The target is a DUF3558 domain-containing protein from Actinomyces.

Target sequence: MVAAVAVSGAAWWFSRRGPEEPEVPATVCNGLSTAEIEQVVGRRVESENLGRTSSFKYNPDLSCTLAFDRFAFVRIGYINAPWFWSLADTSVREDRLKTDFTSYGWSVEEIELGLDGRSYVTVDPDRNAGDTAYGVWYSESGRTLWVAVFKDDPTVSTDEIKRTTIALLDHLADVVPPIYPMTTDEPSAPAS

Starting minibinder sequence: MSLSQLIRKLKKFAFWEIYEHVLELEAKKKNGSPDGDPEEDTRDFLKDLLSQMGFLIREFLKR

This is the structural model for those sequences.
């Protein structure tokens, strides 16, 4: 009797809500495990906006935004750059990141992910708009991965936003590059 | 959420996207990317940016 009531209540609830709450797919952002991303963040993914690649050869290979339940919006971008053959361009990007963001008054910290190249996290605390954090990995092979986290829940601390951005960057650095293999000079994944 | 908070979030989102796009264009110009059309590349970037900002607006309004 109790089980029958519980099943009936659940059936009514699902019937009422079916078309209003589409299920988030098992993969998001062109093949990333939704469950693994939720494990890293500790929140559910509510929706995805997968960007479109252009016919122009050098646009980002991945452009994706995720909305999380009571946490943040997360922007993921990945460039699998055949133009990396210019290491000087990577150094310029690193110098501008450090110089520009420091001049804006944001924190900039180099982080160690056990990867080739260099990785950084920057945090812009903003009590009015919510904290923003930005993590980026500049690989020696010319690949660039970035994660921007736009806090949307006032109970989430700046430290949690920063830790989550770093954890996402670390996770995504493992799972995103294999989706977009280099076509010519395949630099293997870092000798991890 | 107030309107001013939404506007500030959209500004920060657009700033990050534009910042990376400018750096990429500079690298492409320096490295000689003759197969590309910079006007088409910029148009596709703006289309993607507007799509992502529209998504943010819709998701913010749910809260």
């Amino acid at each position: 009797m109790v089980a029958a009531v519980a099943v009936s209540g659940a059936a009514w609830w699902f019937s009422r809500r079916g078309p209003e709450e589409p299920e988030v797919p098992a993969t998001v952002c062109n093949g990333l495990s939704t469950a693994e991303i939720e494990q890293v963040v500790g929140r559910r993914v509510e929706s995805e906006n997968l960007g479109r690649t252009s016919s122009f050869k050098y646009n980002p290979d991945l452009s994706c935004t995720l909305a999380f339940d009571r946490f943040a919006f997360v922007r993921i971008g990945y460039i699998n750059a055949p133009w990396f053959w210019s290491l000087a361009d990577t150094s310029v990007r690193e110098d501008r990141l450090k110089t520009d963001f420091t001049s804006y008054g944001w924190s900039v910290e180099e982080i160690e992910l056990g990867l080739d190249g260099r990785s950084y996290v920057t945090v812009d605390p903003d009590r009015n708009a919510g904290d923003t954090a930005y993590g980026v990995w500049y690989s020696e092979s010319g690949r660039t991965l970035w994660v921007a986290v736009f806090k949307d829940d006032p109970t989430v601390s700046t430290d949690e936003i920063k830790r989550t951005t770093i954890a996402l960057l670390d996770h995504l650095a493992d799972v995103v590059p294999p989706i977009y293999p280099m076509t010519t000079d395949e630099p293997s994944a870092p000798a991890s | 959420m107030s309107l001013s908070q939404l506007i500030r979030k959209l500004k920060k989102f657009a700033f990050w996207e534009i910042y990376e796009h400018v750096l990429e264009l500079e690298a492409k110009k320096k490295n000689g990317s003759p197969d590309g059309d910079p006007e088409e590349d910029t148009r596709d970037f703006l289309k993607d940016l507007l799509s992502q900002m529209g998504f943010l607006i819709r998701e913010f309004l749910k809260r």

All structures and outcomes described here are computational predictions, not laboratory measurements.

The starting design is the initial reference. The first step is R63E, at the binder's C-terminus, where Arg63 forms salt bridges with target Glu46 and Asp152 and hydrogen-bonds to the backbone of Phe68. Upon R63E, the complex is predicted to form about as readily, and the reference is unchanged. Glu63 gives up these bonds and sits near the same acidic residues. The contacts do not explain this tolerance, though a chain end may easily move away from repulsion.

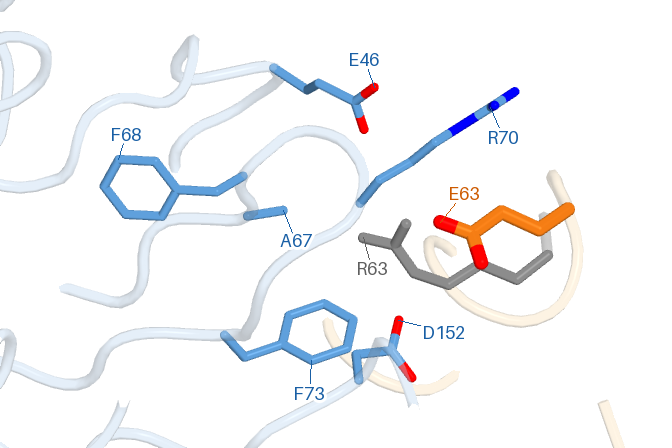
R63E near target Glu46, Phe68 and Asp152, with the old side chain in gray, the new one in orange and target residues in blue. Here and below, any dashes link polar atoms that lie close in one sampled model; the text follows the consensus of the predictions, so the two can differ.

K9I replaces a helix 1 lysine that rests against target Ala129 and hydrogen-bonds to the backbones of Ala129 and Lys151. The variant is predicted to bind tighter than the reference and takes its place. Ile9 lies against target Phe150, and binder Met1 and Arg63 both reach target Phe71. A branched hydrocarbon covering an aromatic ring is probably worth more here than the lysine's hydrogen bonds, for which water competes.

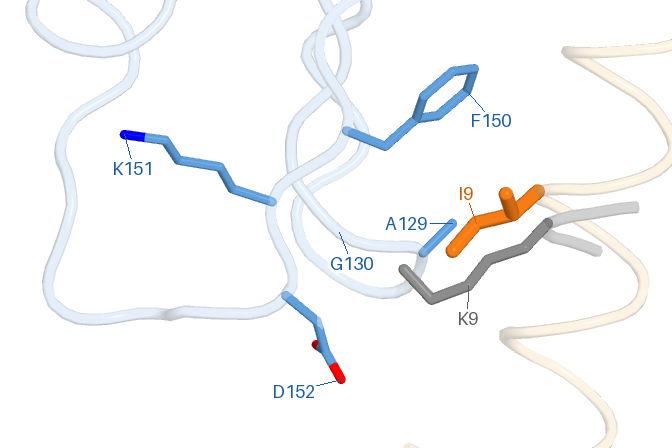
K9I with target Ala129, Phe150 and Lys151.

G36Y alters the loop between the binder's helices, where Gly36 makes no lasting contact with the target. As far as predicted binding goes, the substitution is neutral, and it is not carried forward. Tyr36 also finds no steady partner, which may be why the added ring makes little difference in this background.

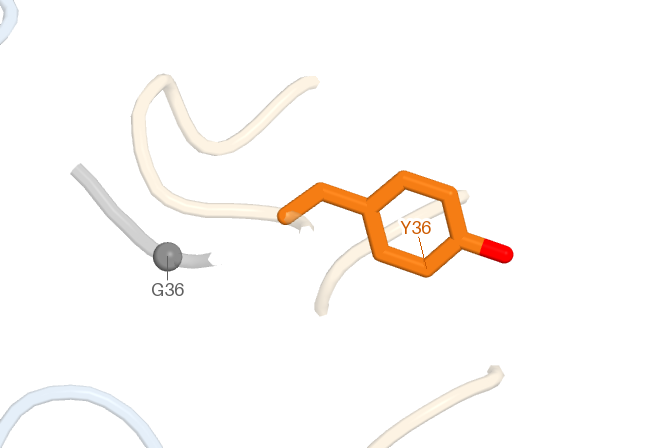
G36Y, with no target residue close enough to be drawn.

E20M/E24Q removes two negative charges from helix 1. In the reference, binder Glu20 only grazes target Tyr138, and Glu24 lies against target Phe56. The modelled interface after E20M/E24Q is plausibly more stable, and the variant becomes the reference. Met20 meets target Trp146, Gln24 meets target Phe84, and binder Glu17 gains a hydrogen bond to Trp146. Uncharged side chains likely suit this aromatic surface because they cost less to bury than carboxylates, although neither substitution can be credited alone.

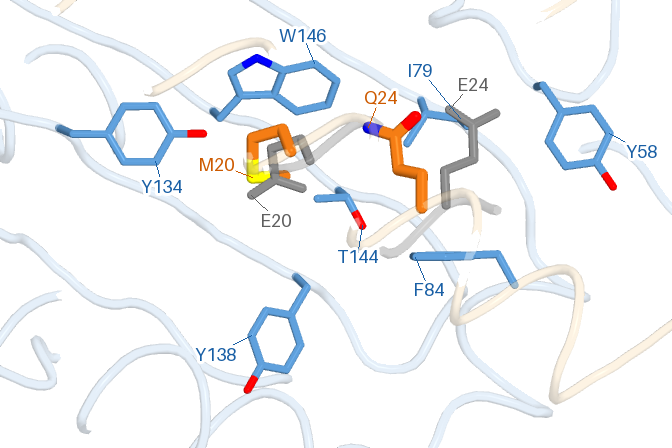
E20M/E24Q with target Phe84, Tyr138 and Trp146.

F13E/D48N/F55M spans both helices. Binder Phe13 lies against target Arg75 and Phe150, Asp48 bonds to target Ser63 and Arg75, and Phe55 covers the target strands at Ser47, Glu48, Asn49, Thr65 and Ala67. The predicted effect on binding is strongly negative, and the reference stands. Glu13 makes only glancing contacts, and Asn48 trades the aspartate's bonds for one to the backbone of target Arg52. Met55 still covers its patch, so the losses around Arg75 and Phe150 seem the likelier cause, but the effects are not separated.

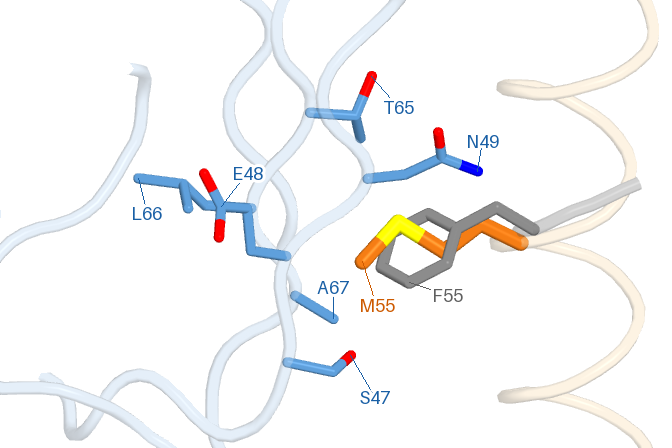
F55M over target Ser47, Asn49, Thr65 and Ala67.

The next step is E17H/E26D/D44R. Binder Glu17 pairs with target Arg75 and hydrogen-bonds to Trp146, Glu26 pairs with target Arg96, and Asp44 brushes target Arg52, Phe56 and Asn59. Upon these substitutions, the complex is predicted to form less readily, so none is kept. Asp26 preserves its salt bridge, whereas His17 contacts Arg75 without one. Arg44 skims target Ser54 and Ser55, and binder Glu40 and Asp41 lose their hold on the same loop. Either the missing charge pair or the loosened loop could be responsible.

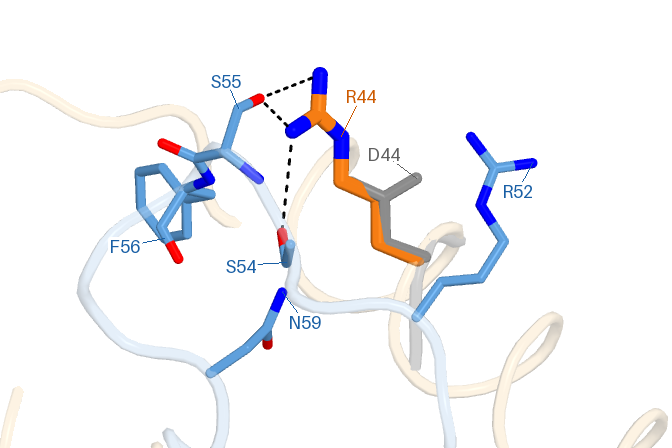
D44R beside target Arg52, Ser54, Ser55, Phe56 and Asn59.

G36Y is now made in the reference containing E20M/E24Q, where Gly36 still has no steady target partner. The variant is predicted to bind tighter and becomes the reference. Tyr36 again makes no lasting contact, while the distant binder Met1 gains a backbone hydrogen bond to target Asp152. The contacts offer no clear explanation, but the same substitution can evidently fare differently in different backgrounds.

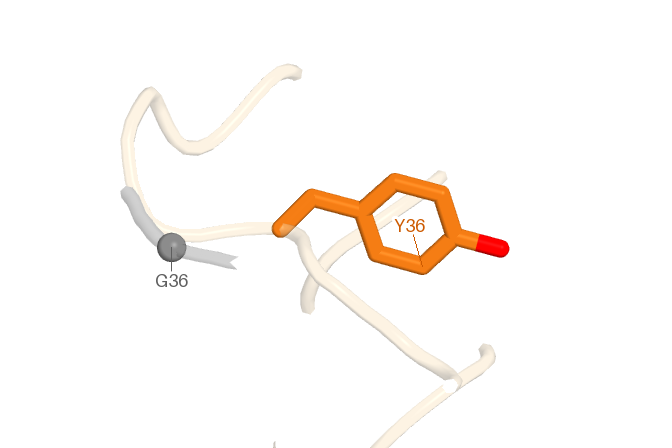
G36Y with the old binder laid onto the new pose and no target residue near enough to be drawn.

In R8K/F45L/Q52D, the outgoing Arg8 sits near the like charge of target Arg127, Phe45 touches target Tyr58, and Gln52 hydrogen-bonds to target Asn49, Ser63 and Thr65. For predicted binding, the combination is detrimental and is dropped. Lys8 rests on target Ala129, and Leu45 has no steady contact. Asp52 gains a salt bridge to target Arg75 but loses the bond to Ser63. The shorter side chains at 45 and 52 may reach their partners less well, a cost that the new charge pair apparently does not offset.

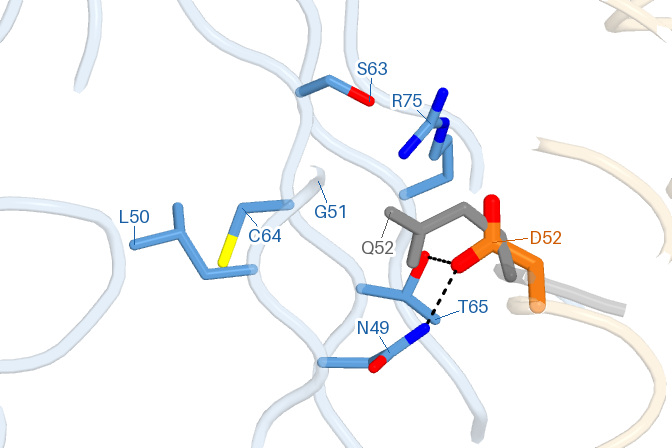
Q52D with target Asn49, Ser63, Thr65 and Arg75.

E17V changes only the binder glutamate that links target Arg75 and Trp146. The modelled interface afterwards is plausibly less stable, and Glu17 is retained. Val17 still touches Arg75 but can form neither the salt bridge nor the hydrogen bond. This suggests that the position needs the chemistry of a carboxylate as well as its bulk.

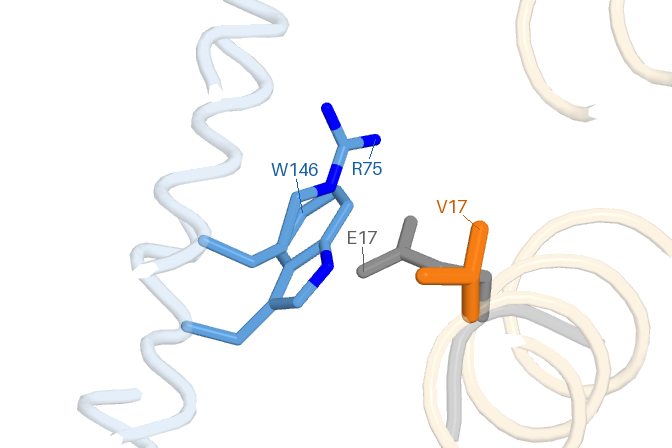
E17V between target Arg75 and Trp146.

Q52R replaces the helix 2 glutamine bonded to target Asn49, Ser63 and Thr65. Its predicted effect on binding is strongly negative, and the reference stays. Arg52 keeps only the bond to Ser63 and presses against the like-charged target Arg75. Binder Asp48 loses its salt bridge to that arginine, and binder Glu17 loses its bond to target Trp146. A long cation here probably disrupts the surrounding polar network.

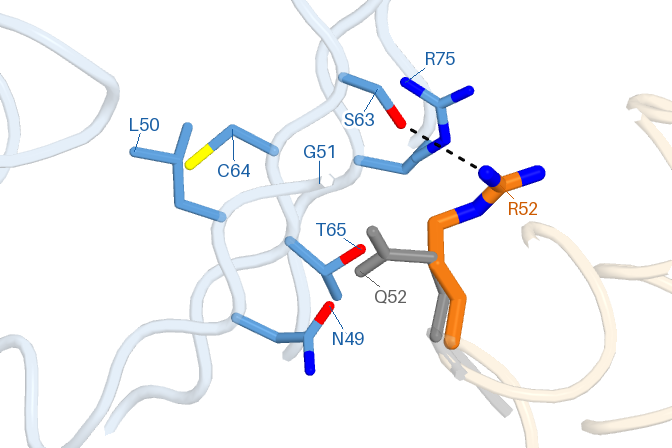
Q52R with target Asn49, Ser63, Thr65 and Arg75.

F55N puts a small amide in place of the binder ring lying across target Ser47, Glu48, Asn49, Thr65 and Ala67. Upon F55N, the complex is predicted to form far less readily, so Phe55 remains. Asn55 touches and hydrogen-bonds to Asn49 but leaves the rest of the patch uncovered. Although largely polar, this strand surface appears to favor a broad nonpolar cover over an added hydrogen bond.

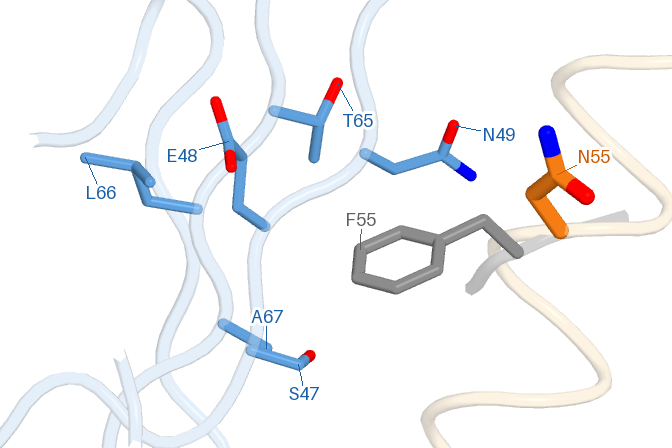
F55N over target Ser47, Glu48, Asn49, Thr65 and Ala67.

W16I/Y19K/A27L runs along helix 1. Binder Trp16 contacts target Phe101, Tyr134, Val136 and Trp146; Tyr19 lies against target Leu97, Asp100 and Phe101, with a hydrogen bond to Asp100; and Ala27 just reaches target Phe84. The variant is predicted to bind tighter and is adopted as the reference. Ile16 settles among target Phe101, Trp106, Tyr134 and Phe150, Lys19 rests against Asp100, and Leu27 extends to target Phe84, Asp89 and Arg93. A good fit in the aromatic pocket and fuller packing at 27 may both contribute, but their shares are unknown.

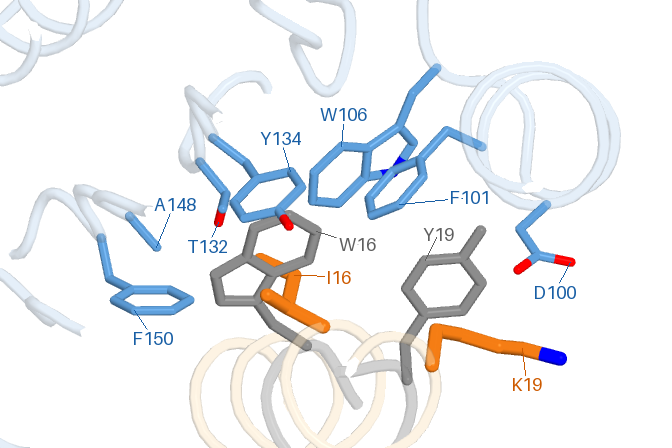
W16I/Y19K with target Asp100, Phe101, Trp106, Tyr134 and Phe150.

E17K/D41F replaces binder Glu17, the partner of target Arg75 and Trp146, and Asp41, which touches target Tyr58. As far as predicted binding goes, the pair is highly detrimental and is not kept. Phe41 contacts target Tyr58 and Phe84, whereas Lys17 loses the glutamate's bonds and brings a positive charge close to Arg75. The charge reversal is the likelier cause, in line with the other replacements of Glu17, though Phe41 may play a part.

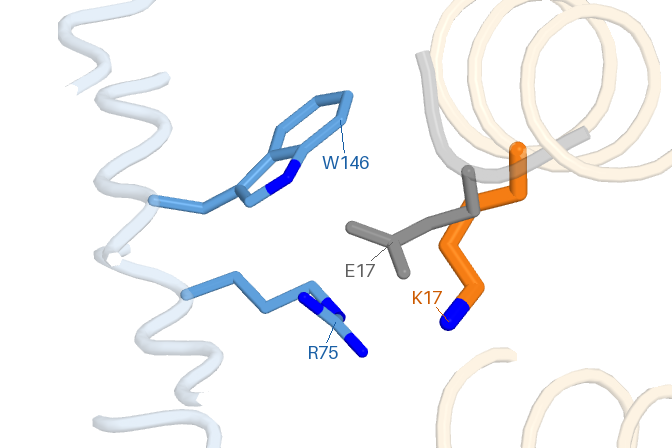
E17K near target Arg75 and Trp146.

K28T/D41T shortens binder Lys28, which lies along target Trp83 and Phe84, and replaces Asp41 beside target Tyr58. The modelled interface is plausibly less stable, leaving the reference as it is. Thr28 touches Tyr58 and Trp83 but no longer Phe84, and Thr41 only brushes Tyr58 and Asn59 of the target. Binder Asn31 also loses its packing against Phe84, and binder Ser33 exchanges its bonds to target Glu186 for one to Tyr58. Thinner coverage of these aromatic loops may outweigh the new polar contacts.

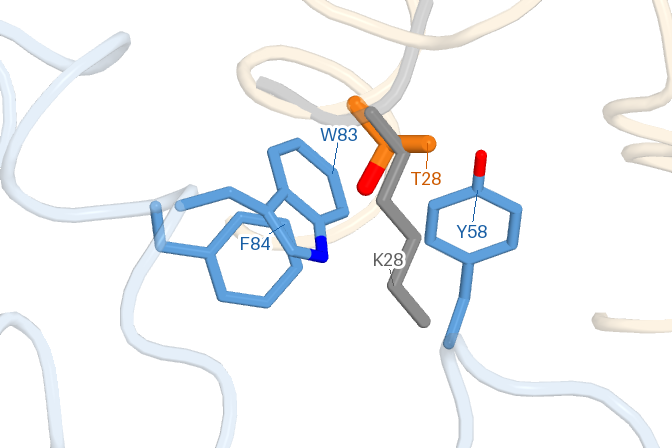
K28T with target Tyr58, Trp83 and Phe84.

F55D introduces a carboxylate where binder Phe55 spans the target strands from Ser47 and Asn49 across to Thr65 and Ala67. The predicted effect on binding is strongly negative, and the substitution is discarded. Asp55 contacts only Asn49. Because the neutral asparagine fares similarly, lost coverage is a more likely explanation than charge alone.

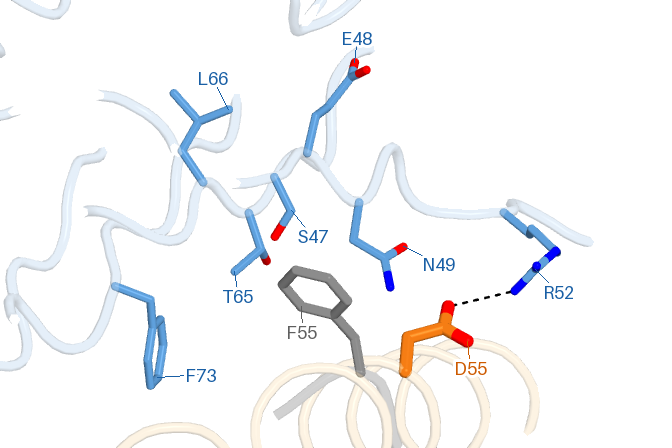
F55D with target Ser47, Glu48, Asn49 and Thr65.

I9L exchanges binder Ile9, which rests on target Phe150, for its isomer. Upon I9L, the complex is predicted to form less readily, and Ile9 is kept. Leu9 touches target Phe73 as well as Phe150, but binder Arg8 and Lys12 lose their salt bridges to target Asp131, and binder Gln24 parts from target Phe84. The local contacts do not account for the result; the different branching may shift how helix 1 sits.

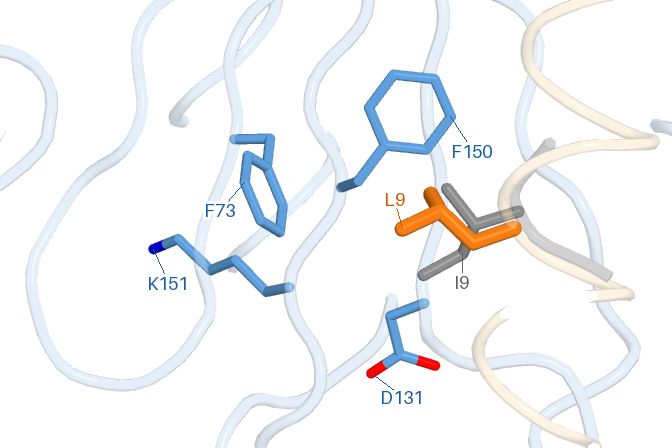
I9L with target Phe73, Asp131 and Phe150.

In D41S/D44G/R63D, the outgoing Asp41 touches target Tyr58, Asp44 lies against target Phe56 and bonds to the backbones of Lys57 and Tyr58, and Arg63 engages target Glu46 and the Phe68 backbone. The variant is predicted to bind more weakly than the reference and is set aside. Ser41 bonds to the Lys57 backbone, Gly44 has no steady contact, and Asp63 rests on target Phe71. Binder Asp37, Glu40 and Lys47 also lose contacts with the target loop at Phe56 to Tyr58. Since an acid at 63 is tolerated in the starting design, release of this loop is the more probable cause.

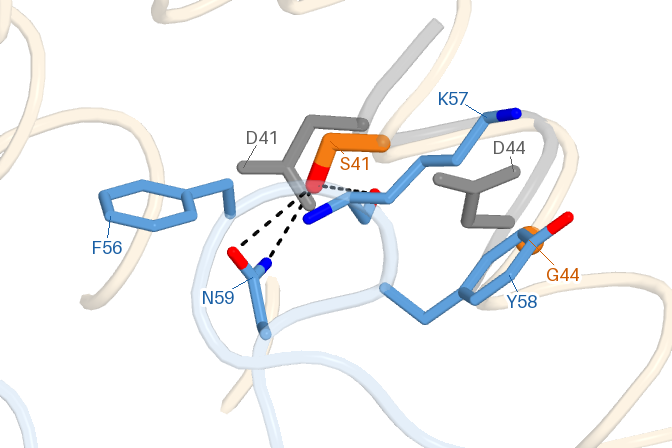
D41S/D44G with target Phe56, Lys57, Tyr58 and Asn59.

The best design carries K9I/W16I/Y19K/E20M/E24Q/A27L/G36Y. It is predicted to bind far better than the starting design, and its interface is modelled with confidence.

Final minibinder sequence: MSLSQLIRILKKFAFIEIKMHVLQLELKKKNGSPDYDPEEDTRDFLKDLLSQMGFLIREFLKR

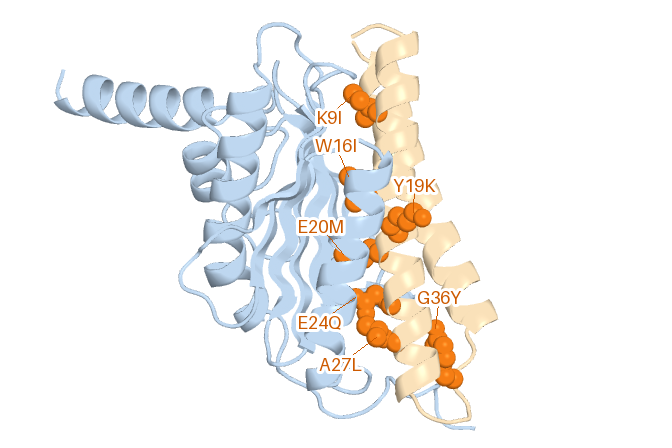
The whole final complex, with the target in pale blue, the binder in pale orange and side chains that differ from the start as orange spheres.

Along helix 1, the predictions favor uncharged, mostly hydrophobic side chains facing the target's aromatic residues. Binder Ile9 and Phe13 cover target Phe150, Ile16 sits among target Phe101, Trp106 and Tyr134, Met20 meets target Trp146, and Gln24 and Leu27 join the long side chain of Lys28 around target Phe84. Of these positions, only 9 is tested alone, and there isoleucine is preferred to both lysine and leucine. On helix 2, the predictions favor a large nonpolar residue such as Phe55 across the target strands.

The polar center is target Arg75, where the favored arrangement has acidic binder residues at 17 and 48 and a neutral Gln52 bonding to target Asn49, Ser63 and Thr65. Binder Asp41 and Asp44 appear to help hold the target loop at Phe56 to Tyr58, on the evidence of combined substitutions. Binder position 63 tolerates glutamate in the starting design, and the benefit of Tyr36 depends on the background. The predictions argue against placing a positive charge beside Arg75, removing the carboxylate at 17, putting a small polar residue at 55, and trimming the side chains that cover the target's aromatic loops.